Researcher: The target is an RND transporter from unclassified Betaproteobacteria, possibly just one domain of it, and the binder is a nanobody.

Target: MTATIAAFAFLVLASGSIHGAEGEAHKGQGTVNRVDANAGKVNLTHGPISSLKWPGMTMDFAVKDKQGLAKLKAGQKVEFKVAEQGKGQYVITEIAPVK

Starting nanobody: QVQLVESGGGLVQAGGSLRLSCAASRSDIFVLRYGWYRQAPGKQRELVADISSSGRTDYADSVKGRFTIARDNAKNTAYLQMNSLKPEDTAVYYCNAIPPYRPGEYLWGQGTQVTVSS

This is the structural model for those sequences.
Amino acid sequence: MTATIAAFAFLVLASGSIHGAEGEAHKGQGTVNRVDANAGKVNLTHGPISSLKWPGMTMDFAVKDKQGLAKLKAGQKVEFKVAEQGKGQYVITEIAPVK
Amino acid sequence: QVQLVESGGGLVQAGGSLRLSCAASRSDIFVLRYGWYRQAPGKQRELVADISSSGRTDYADSVKGRFTIARDNAKNTAYLQMNSLKPEDTAVYYCNAIPPYRPGEYLWGQGTQVTVSS
Repeated sequence: MTATIAAFAFLVLASGSIHGAEGEAHKGQGTVNRVDANAGKVNLTHGPISSLKWPGMTMDFAVKDKQGLAKLKAGQKVEFKVAEQGKGQYVITEIAPVK
Repeated sequence: QVQLVESGGGLVQAGGSLRLSCAASRSDIFVLRYGWYRQAPGKQRELVADISSSGRTDYADSVKGRFTIARDNAKNTAYLQMNSLKPEDTAVYYCNAIPPYRPGEYLWGQGTQVTVSS
């Protein structure tokens, strides 16, 4: 007579929100100057982003989801979110046209 | 072209202090991030400290509590205050900067020698 005891170990997941390492998104708005969809890059002239203490400037951005670039063209006004992926490396995590 | 010029290095006794400066050659650009790196003879270059556009800092464990990075955006200059210097801090110190128009390309200075004598 073999009794099998199935012990389910309950994993108590310590729910710690990791904000700094995964980067909080910073909102911006601007105008597309050019798109390089193959490289996953966009050049924007954007307004100030006070959460980063950035002035208004023209800057190249890498874009996390390259497919979001397909609907953008030069002159398009956009709203976007940017996060620091590594030290000094900024990536657009969301970008969309606005009117 | 933006160039970085380090200054403030020199010879100092152990326990002493130095302040390094890193000036960008143009005032019309915004520097996204400054970093200080060092390279001792026969060793790889290592990060010492960096500072983001918002002023957030990070330090190598070996310098925490002794070194302080700061930036003055009006002068396009970064600083490294080095206190309680030790002989193992002897190295060439390099400034590094990330400009907004080439996010995969870093700007590097020529370096300034720091020598800490025992």

Where is the site?

Modeller: It spans the target's Leu52 to Asp60, rich in hydrophobic side chains, and Glu84 to Tyr90, which includes the charged Lys87. Numbering is sequential along each chain, without an antibody scheme. The structures are models, so every binding effect is a prediction rather than a measurement.

Researcher: Take F30W with L32K. In the binder's CDR1, Phe30 rests on target Trp54, Pro55 and Met57, and Leu32 on Trp54, Met59 and Tyr90. Is this variant predicted to retain less affinity?

Modeller: Yes, far less, and its placement is uncertain. Charge on a hydrophobic patch or the larger ring could be responsible.

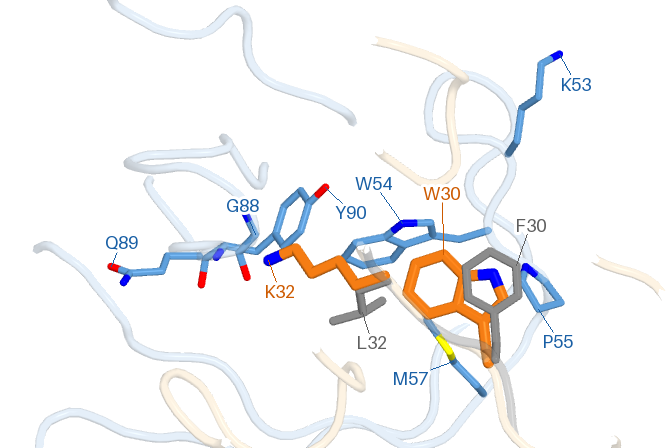
F30W and L32K on the earlier pose near Trp54 and Met57, with old side chains gray, new ones orange and the target blue. Dashes in these pictures mark polar contacts in a single prediction; the text counts only contacts that most of the models share.

Researcher: Next, D58A with Y106I. Binder Asp58 forms a salt bridge with target Lys87, and binder Tyr106 hydrogen-bonds to target Gln89. Is binding predicted to strengthen or weaken?

Modeller: To weaken greatly, with no reliable pose. Neither new side chain can make those polar bonds, and either loss may matter.

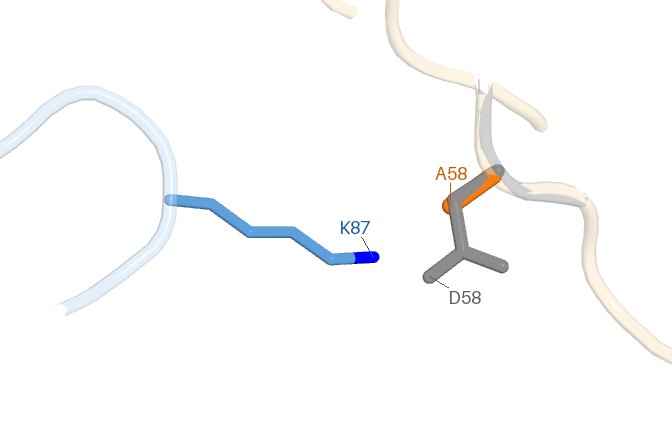
D58A on the earlier pose, beside target Lys87.

Researcher: Binder Tyr101, in CDR3, only grazes target Asp60. Does Y101R gain or lose predicted affinity?

Modeller: It loses a great deal. Arginine might seem suited to a nearby acid, but no convincing complex emerges.

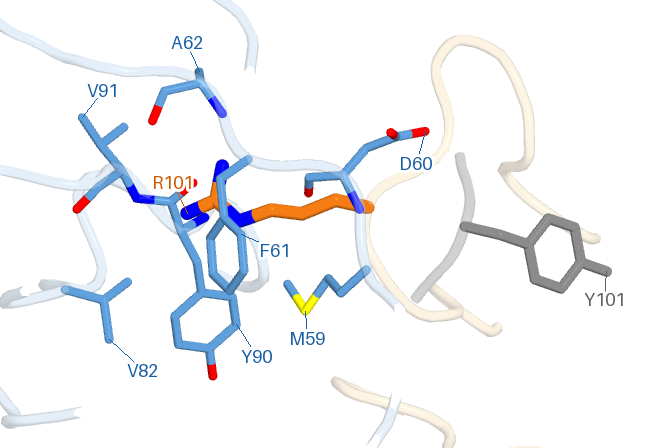
Y101R on the earlier pose, near target Met59 and Asp60.

Researcher: Does Y101K, replacing that same tyrosine, make a better binder in the models?

Modeller: No, a much worse one, again without a dependable pose. So slight an original contact does not explain it.

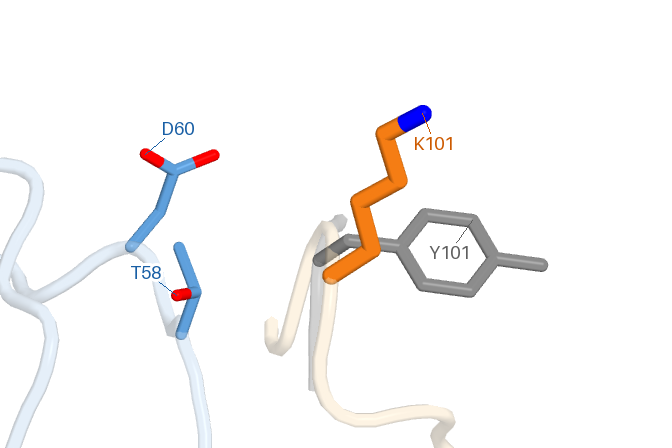
Y101K on the earlier pose, near target Thr58 and Asp60.

Researcher: Binder Ile98, in CDR3, lies against target Gly88. Is I98L expected to make binding less effective?

Modeller: No, the prediction is more effective binding, so this becomes the working design. Leucine keeps the Gly88 contact, and binder Ser54 now reaches target Lys53. Moving the side-chain branch outward may fit better against glycine's exposed backbone.

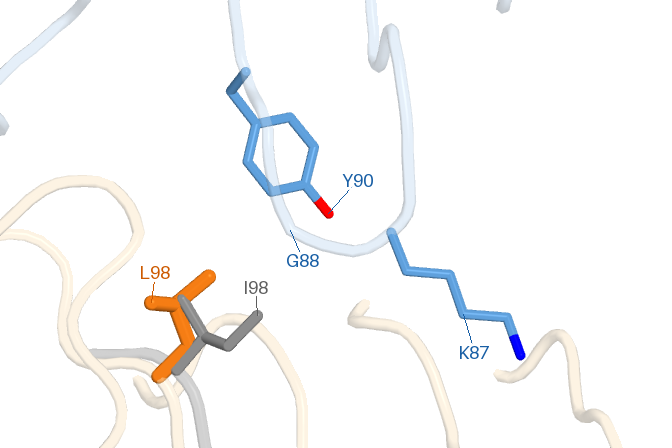
I98L beside target Lys87, Gly88 and Tyr90.

Researcher: With Leu98 in place, binder Tyr101 still just brushes target Asp60. Does Y101R tend to improve or spoil predicted binding here?

Modeller: It spoils it badly. The modelled nanobody shifts, arginine finds no steady partner, and binder Ser54 loses target Lys53.

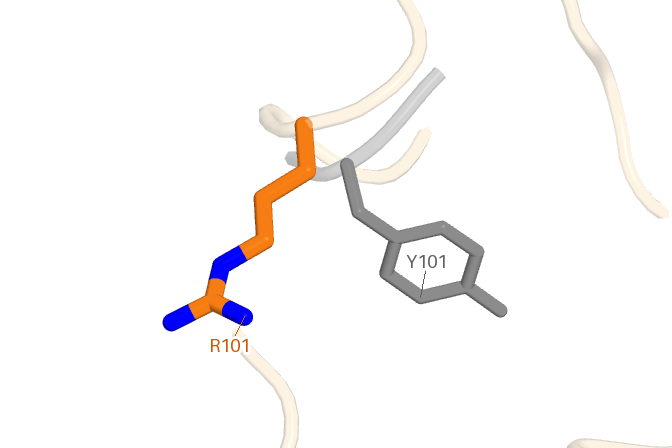
Y101R with the old binder laid onto the new pose, and no target residue close enough to draw.

Researcher: Binder Ser53, in CDR2, hydrogen-bonds to target Trp54 and the backbone of Leu52. Does S53T retain less predicted affinity?

Modeller: Yes, much less, and the pose is unresolved. Threonine keeps the hydroxyl, so its extra methyl may be awkward here.

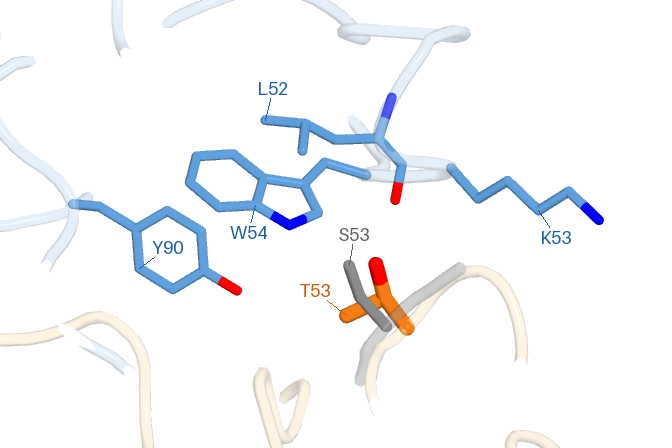
S53T on the earlier pose, near target Leu52 and Trp54.

Researcher: Binder Pro100 sits on target Met59 and shares a backbone hydrogen bond with Asp60. Is P100A predicted to strengthen or weaken binding?

Modeller: To strengthen it, and Ala100 joins the working design. Alanine contacts target Met57 instead, and binder Pro103 takes over Met59, although the backbone bond and the contact between binder Ser54 and target Lys53 disappear. Removing the ring may let CDR3 settle better across the methionines.

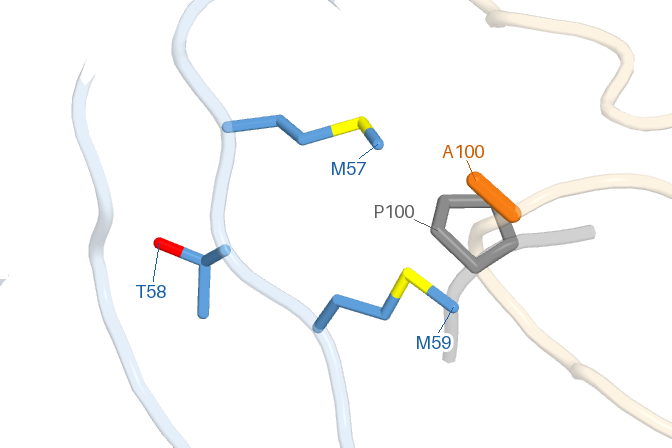
P100A beside target Met57, Thr58 and Met59.

Researcher: Now combine S53T and Y101R. The binder's serine has its bonds to target Leu52 and Trp54, while its tyrosine has no consistent contact. Is predicted affinity gained or lost?

Modeller: Lost, by a wide margin. Threonine keeps both bonds and leans on Trp54, while arginine skims target Thr58. Binder Arg56 gains target Glu22, but binder Arg33 and Pro103 lose Gly88 and Met59 respectively. Each replacement has already fared poorly alone, so both may contribute.

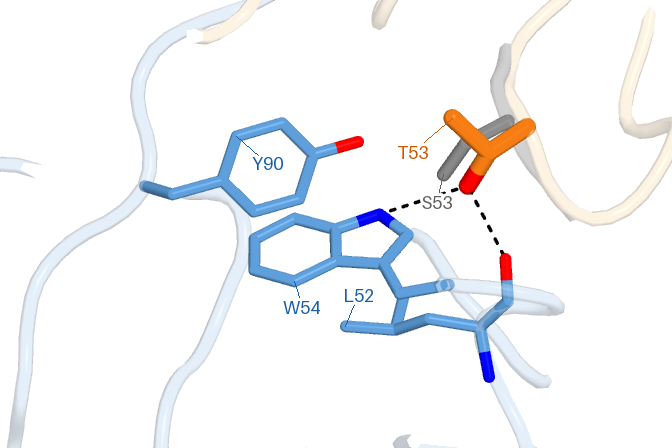
S53T near target Leu52, Trp54 and Tyr90, with the old binder laid onto the new pose.

Researcher: Binder Ser54 touches target Leu52, and binder Leu98 touches Gly88. Do S54N and L98F together make a better predicted binder?

Modeller: No, a far worse one. Both contacts survive, and asparagine adds a hydrogen bond to the backbone of target Ser51, so the contacts offer no explanation. Phenylalanine may be too bulky, but its effect is not isolated.

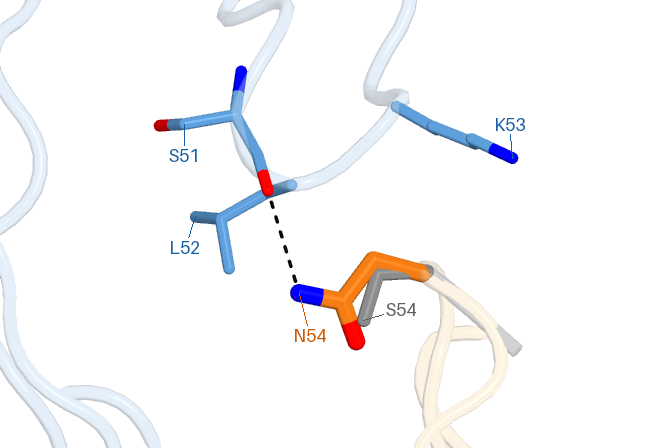
S54N beside target Ser51, Leu52 and Lys53.

Researcher: Consider R33L with S54I. Binder Arg33 forms a salt bridge with target Glu84 and lies against Gly88 and the like-charged Lys87, while binder Ser54 touches Leu52. Is predicted binding less effective?

Modeller: No, it is about equal, and the working design stays. Leu33 keeps only Lys87, and Ile54 rests on Leu52. Losing an attraction and a repulsion together may roughly cancel.

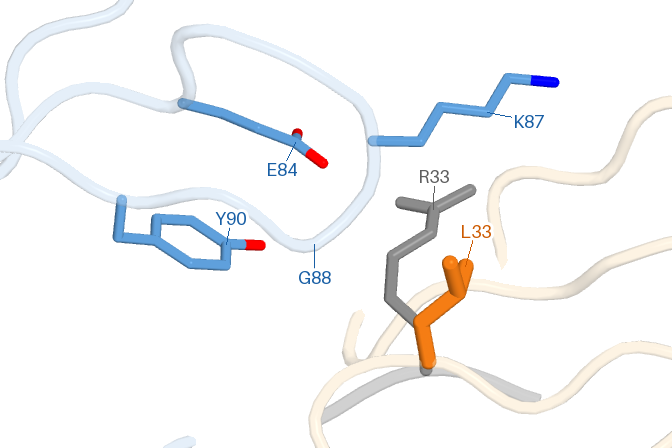
R33L near target Glu84, Lys87 and Gly88.

Researcher: Binder Tyr101 still has no steady partner. Does Y101R alone improve or spoil predicted binding now that Ala100 is beside it?

Modeller: It spoils it severely. The pose moves, arginine merely grazes target Thr58, Met59 and Asp60, and binder Pro103 loses Met59. Perhaps tyrosine supports the shape of CDR3 in a way that neither arginine nor lysine can.

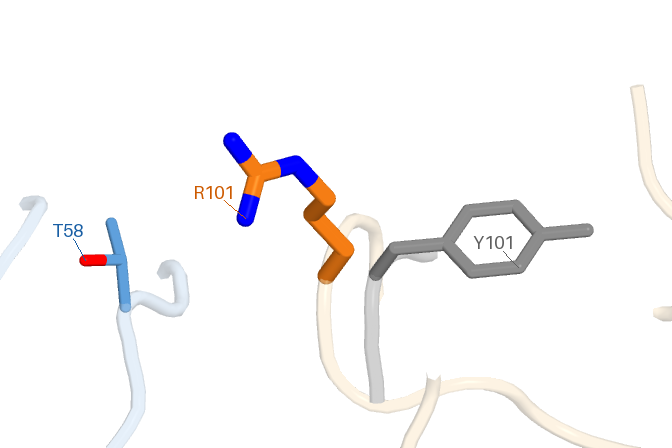
Y101R beside target Thr58.

Researcher: Take S52D with S54I. Binder Ser52 makes no lasting contact, and binder Ser54 touches target Leu52. Does this variant retain less predicted affinity?

Modeller: No, it holds more, and both replacements enter the working design. Ile54 spans target Leu52 and Lys53, plausibly adding hydrophobic packing. Asp52 sits near the like-charged target Glu84, which suggests no benefit, but neither replacement can be credited alone.

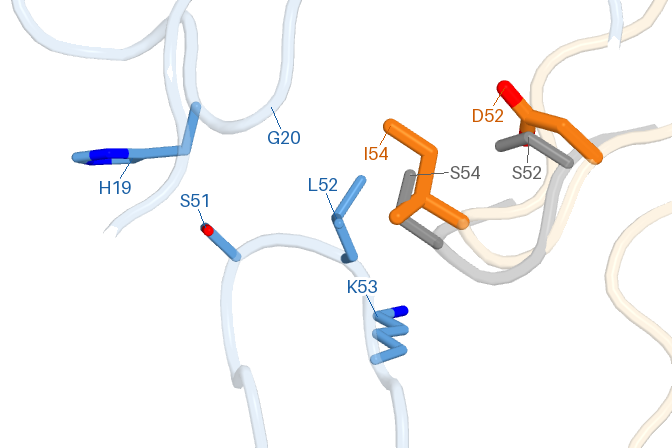
S52D and S54I near target Ser51, Leu52 and Lys53.

Researcher: Binder Ala100 rests on target Met57. Is A100W predicted to strengthen or weaken binding?

Modeller: To weaken it sharply. Tryptophan reaches target Met57 and Thr58, but the nanobody shifts. Binder Asp58 gains packing against target Lys87, while binder Pro103 loses Met59. With alanine favored over both proline and tryptophan, space here is probably limited.

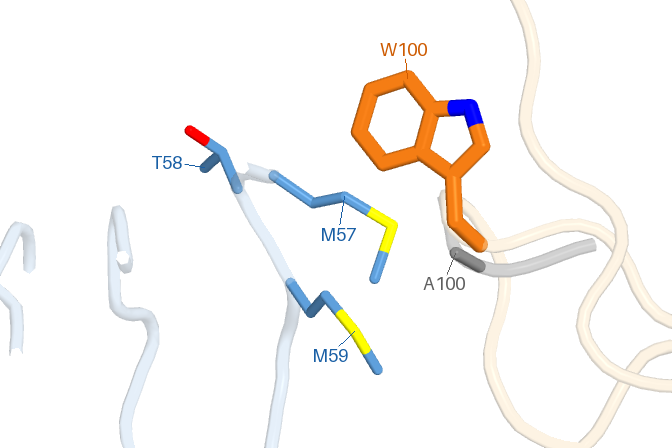
A100W beside target Met57, Thr58 and Met59.

Researcher: Now F30W with L32M. Binder Phe30 and Leu32 still cover target Trp54, Pro55, Met57, Met59 and Tyr90. Does the variant gain or lose predicted affinity?

Modeller: It loses heavily. Those contacts persist, and Trp30 adds target Lys53. However, binder Ser53 loses its bond to Trp54, binder Asp50 its packing on Lys87, and binder Pro103 its contact with Met59. The new shapes may disturb the surrounding fit, though tryptophan is never tried alone.

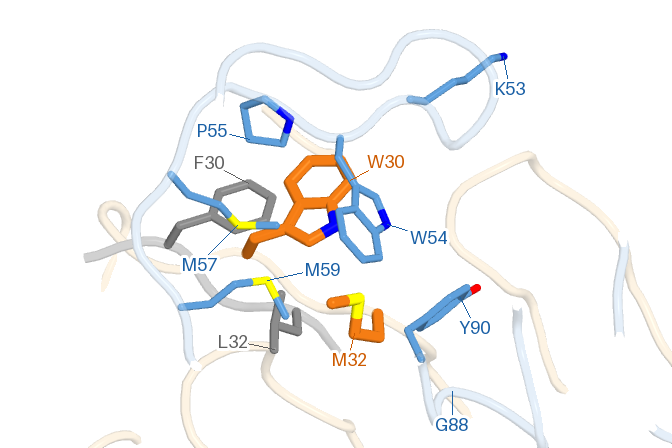
F30W and L32M near target Trp54, Met57, Met59 and Tyr90.

Researcher: Binder Arg33 still meets target Glu84, Lys87 and Gly88, and binder Leu98 meets Gly88. Do R33L and L98I make a better predicted binder?

Modeller: No, it is essentially no different, so neither is kept. Leu33 touches only Lys87, Ile98 keeps Gly88, and binder Asp58 gains packing against Lys87. The Glu84 salt bridge again looks dispensable, though opposing effects could be hidden.

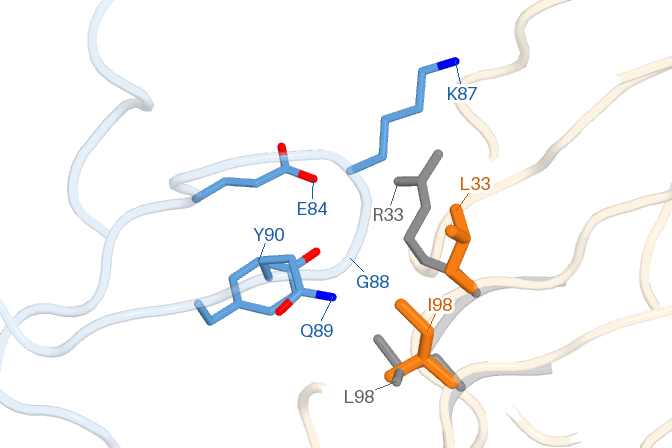
R33L and L98I near target Glu84, Lys87 and Gly88.

Researcher: Binder Asp58 has its salt bridge to target Lys87. Does D58Y render predicted binding less effective?

Modeller: Yes, far less. Tyrosine scarcely reaches the lysine. Together with the variant containing D58A, this suggests that the negative charge matters.

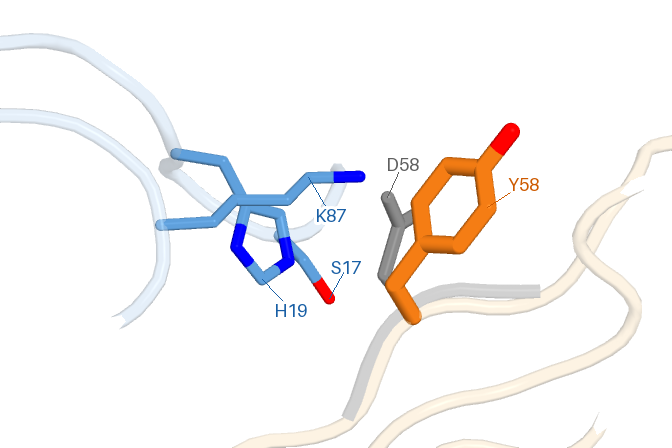
D58Y near target Ser17, His19 and Lys87, with the old binder laid onto the new pose.

Researcher: Which design comes out best?

Modeller: The one carrying S52D, S54I, I98L and P100A. It is predicted to bind far better than the start, with a confidently modelled interface.

Final nanobody: QVQLVESGGGLVQAGGSLRLSCAASRSDIFVLRYGWYRQAPGKQRELVADIDSIGRTDYADSVKGRFTIARDNAKNTAYLQMNSLKPEDTAVYYCNALPAYRPGEYLWGQGTQVTVSS

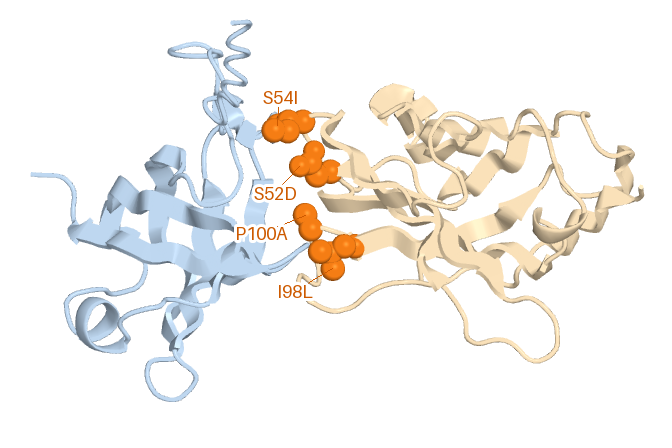
The final complex, with the target pale blue, the binder pale orange and the changed side chains as orange spheres.

Researcher: What does this target want from a binder?

Modeller: The predictions favor closely fitting hydrophobic side chains: binder Phe30 and Leu32 over the patch around target Trp54, Leu98 against Gly88, and a small Ala100 on Met57, with Pro103 on Met59. They also favor acids at binder positions 50 and 58 facing target Lys87, and serine at 53 bonding to Leu52 and Trp54. Binder Ile54 is supported together with Asp52, while position 33 appears tolerant of leucine.

They argue against basic replacements for Tyr101, threonine at 53, tryptophan at 100, removing the acid at 58, and replacing Phe30 and Leu32 together. Extra contacts alone do not ensure stronger predicted binding.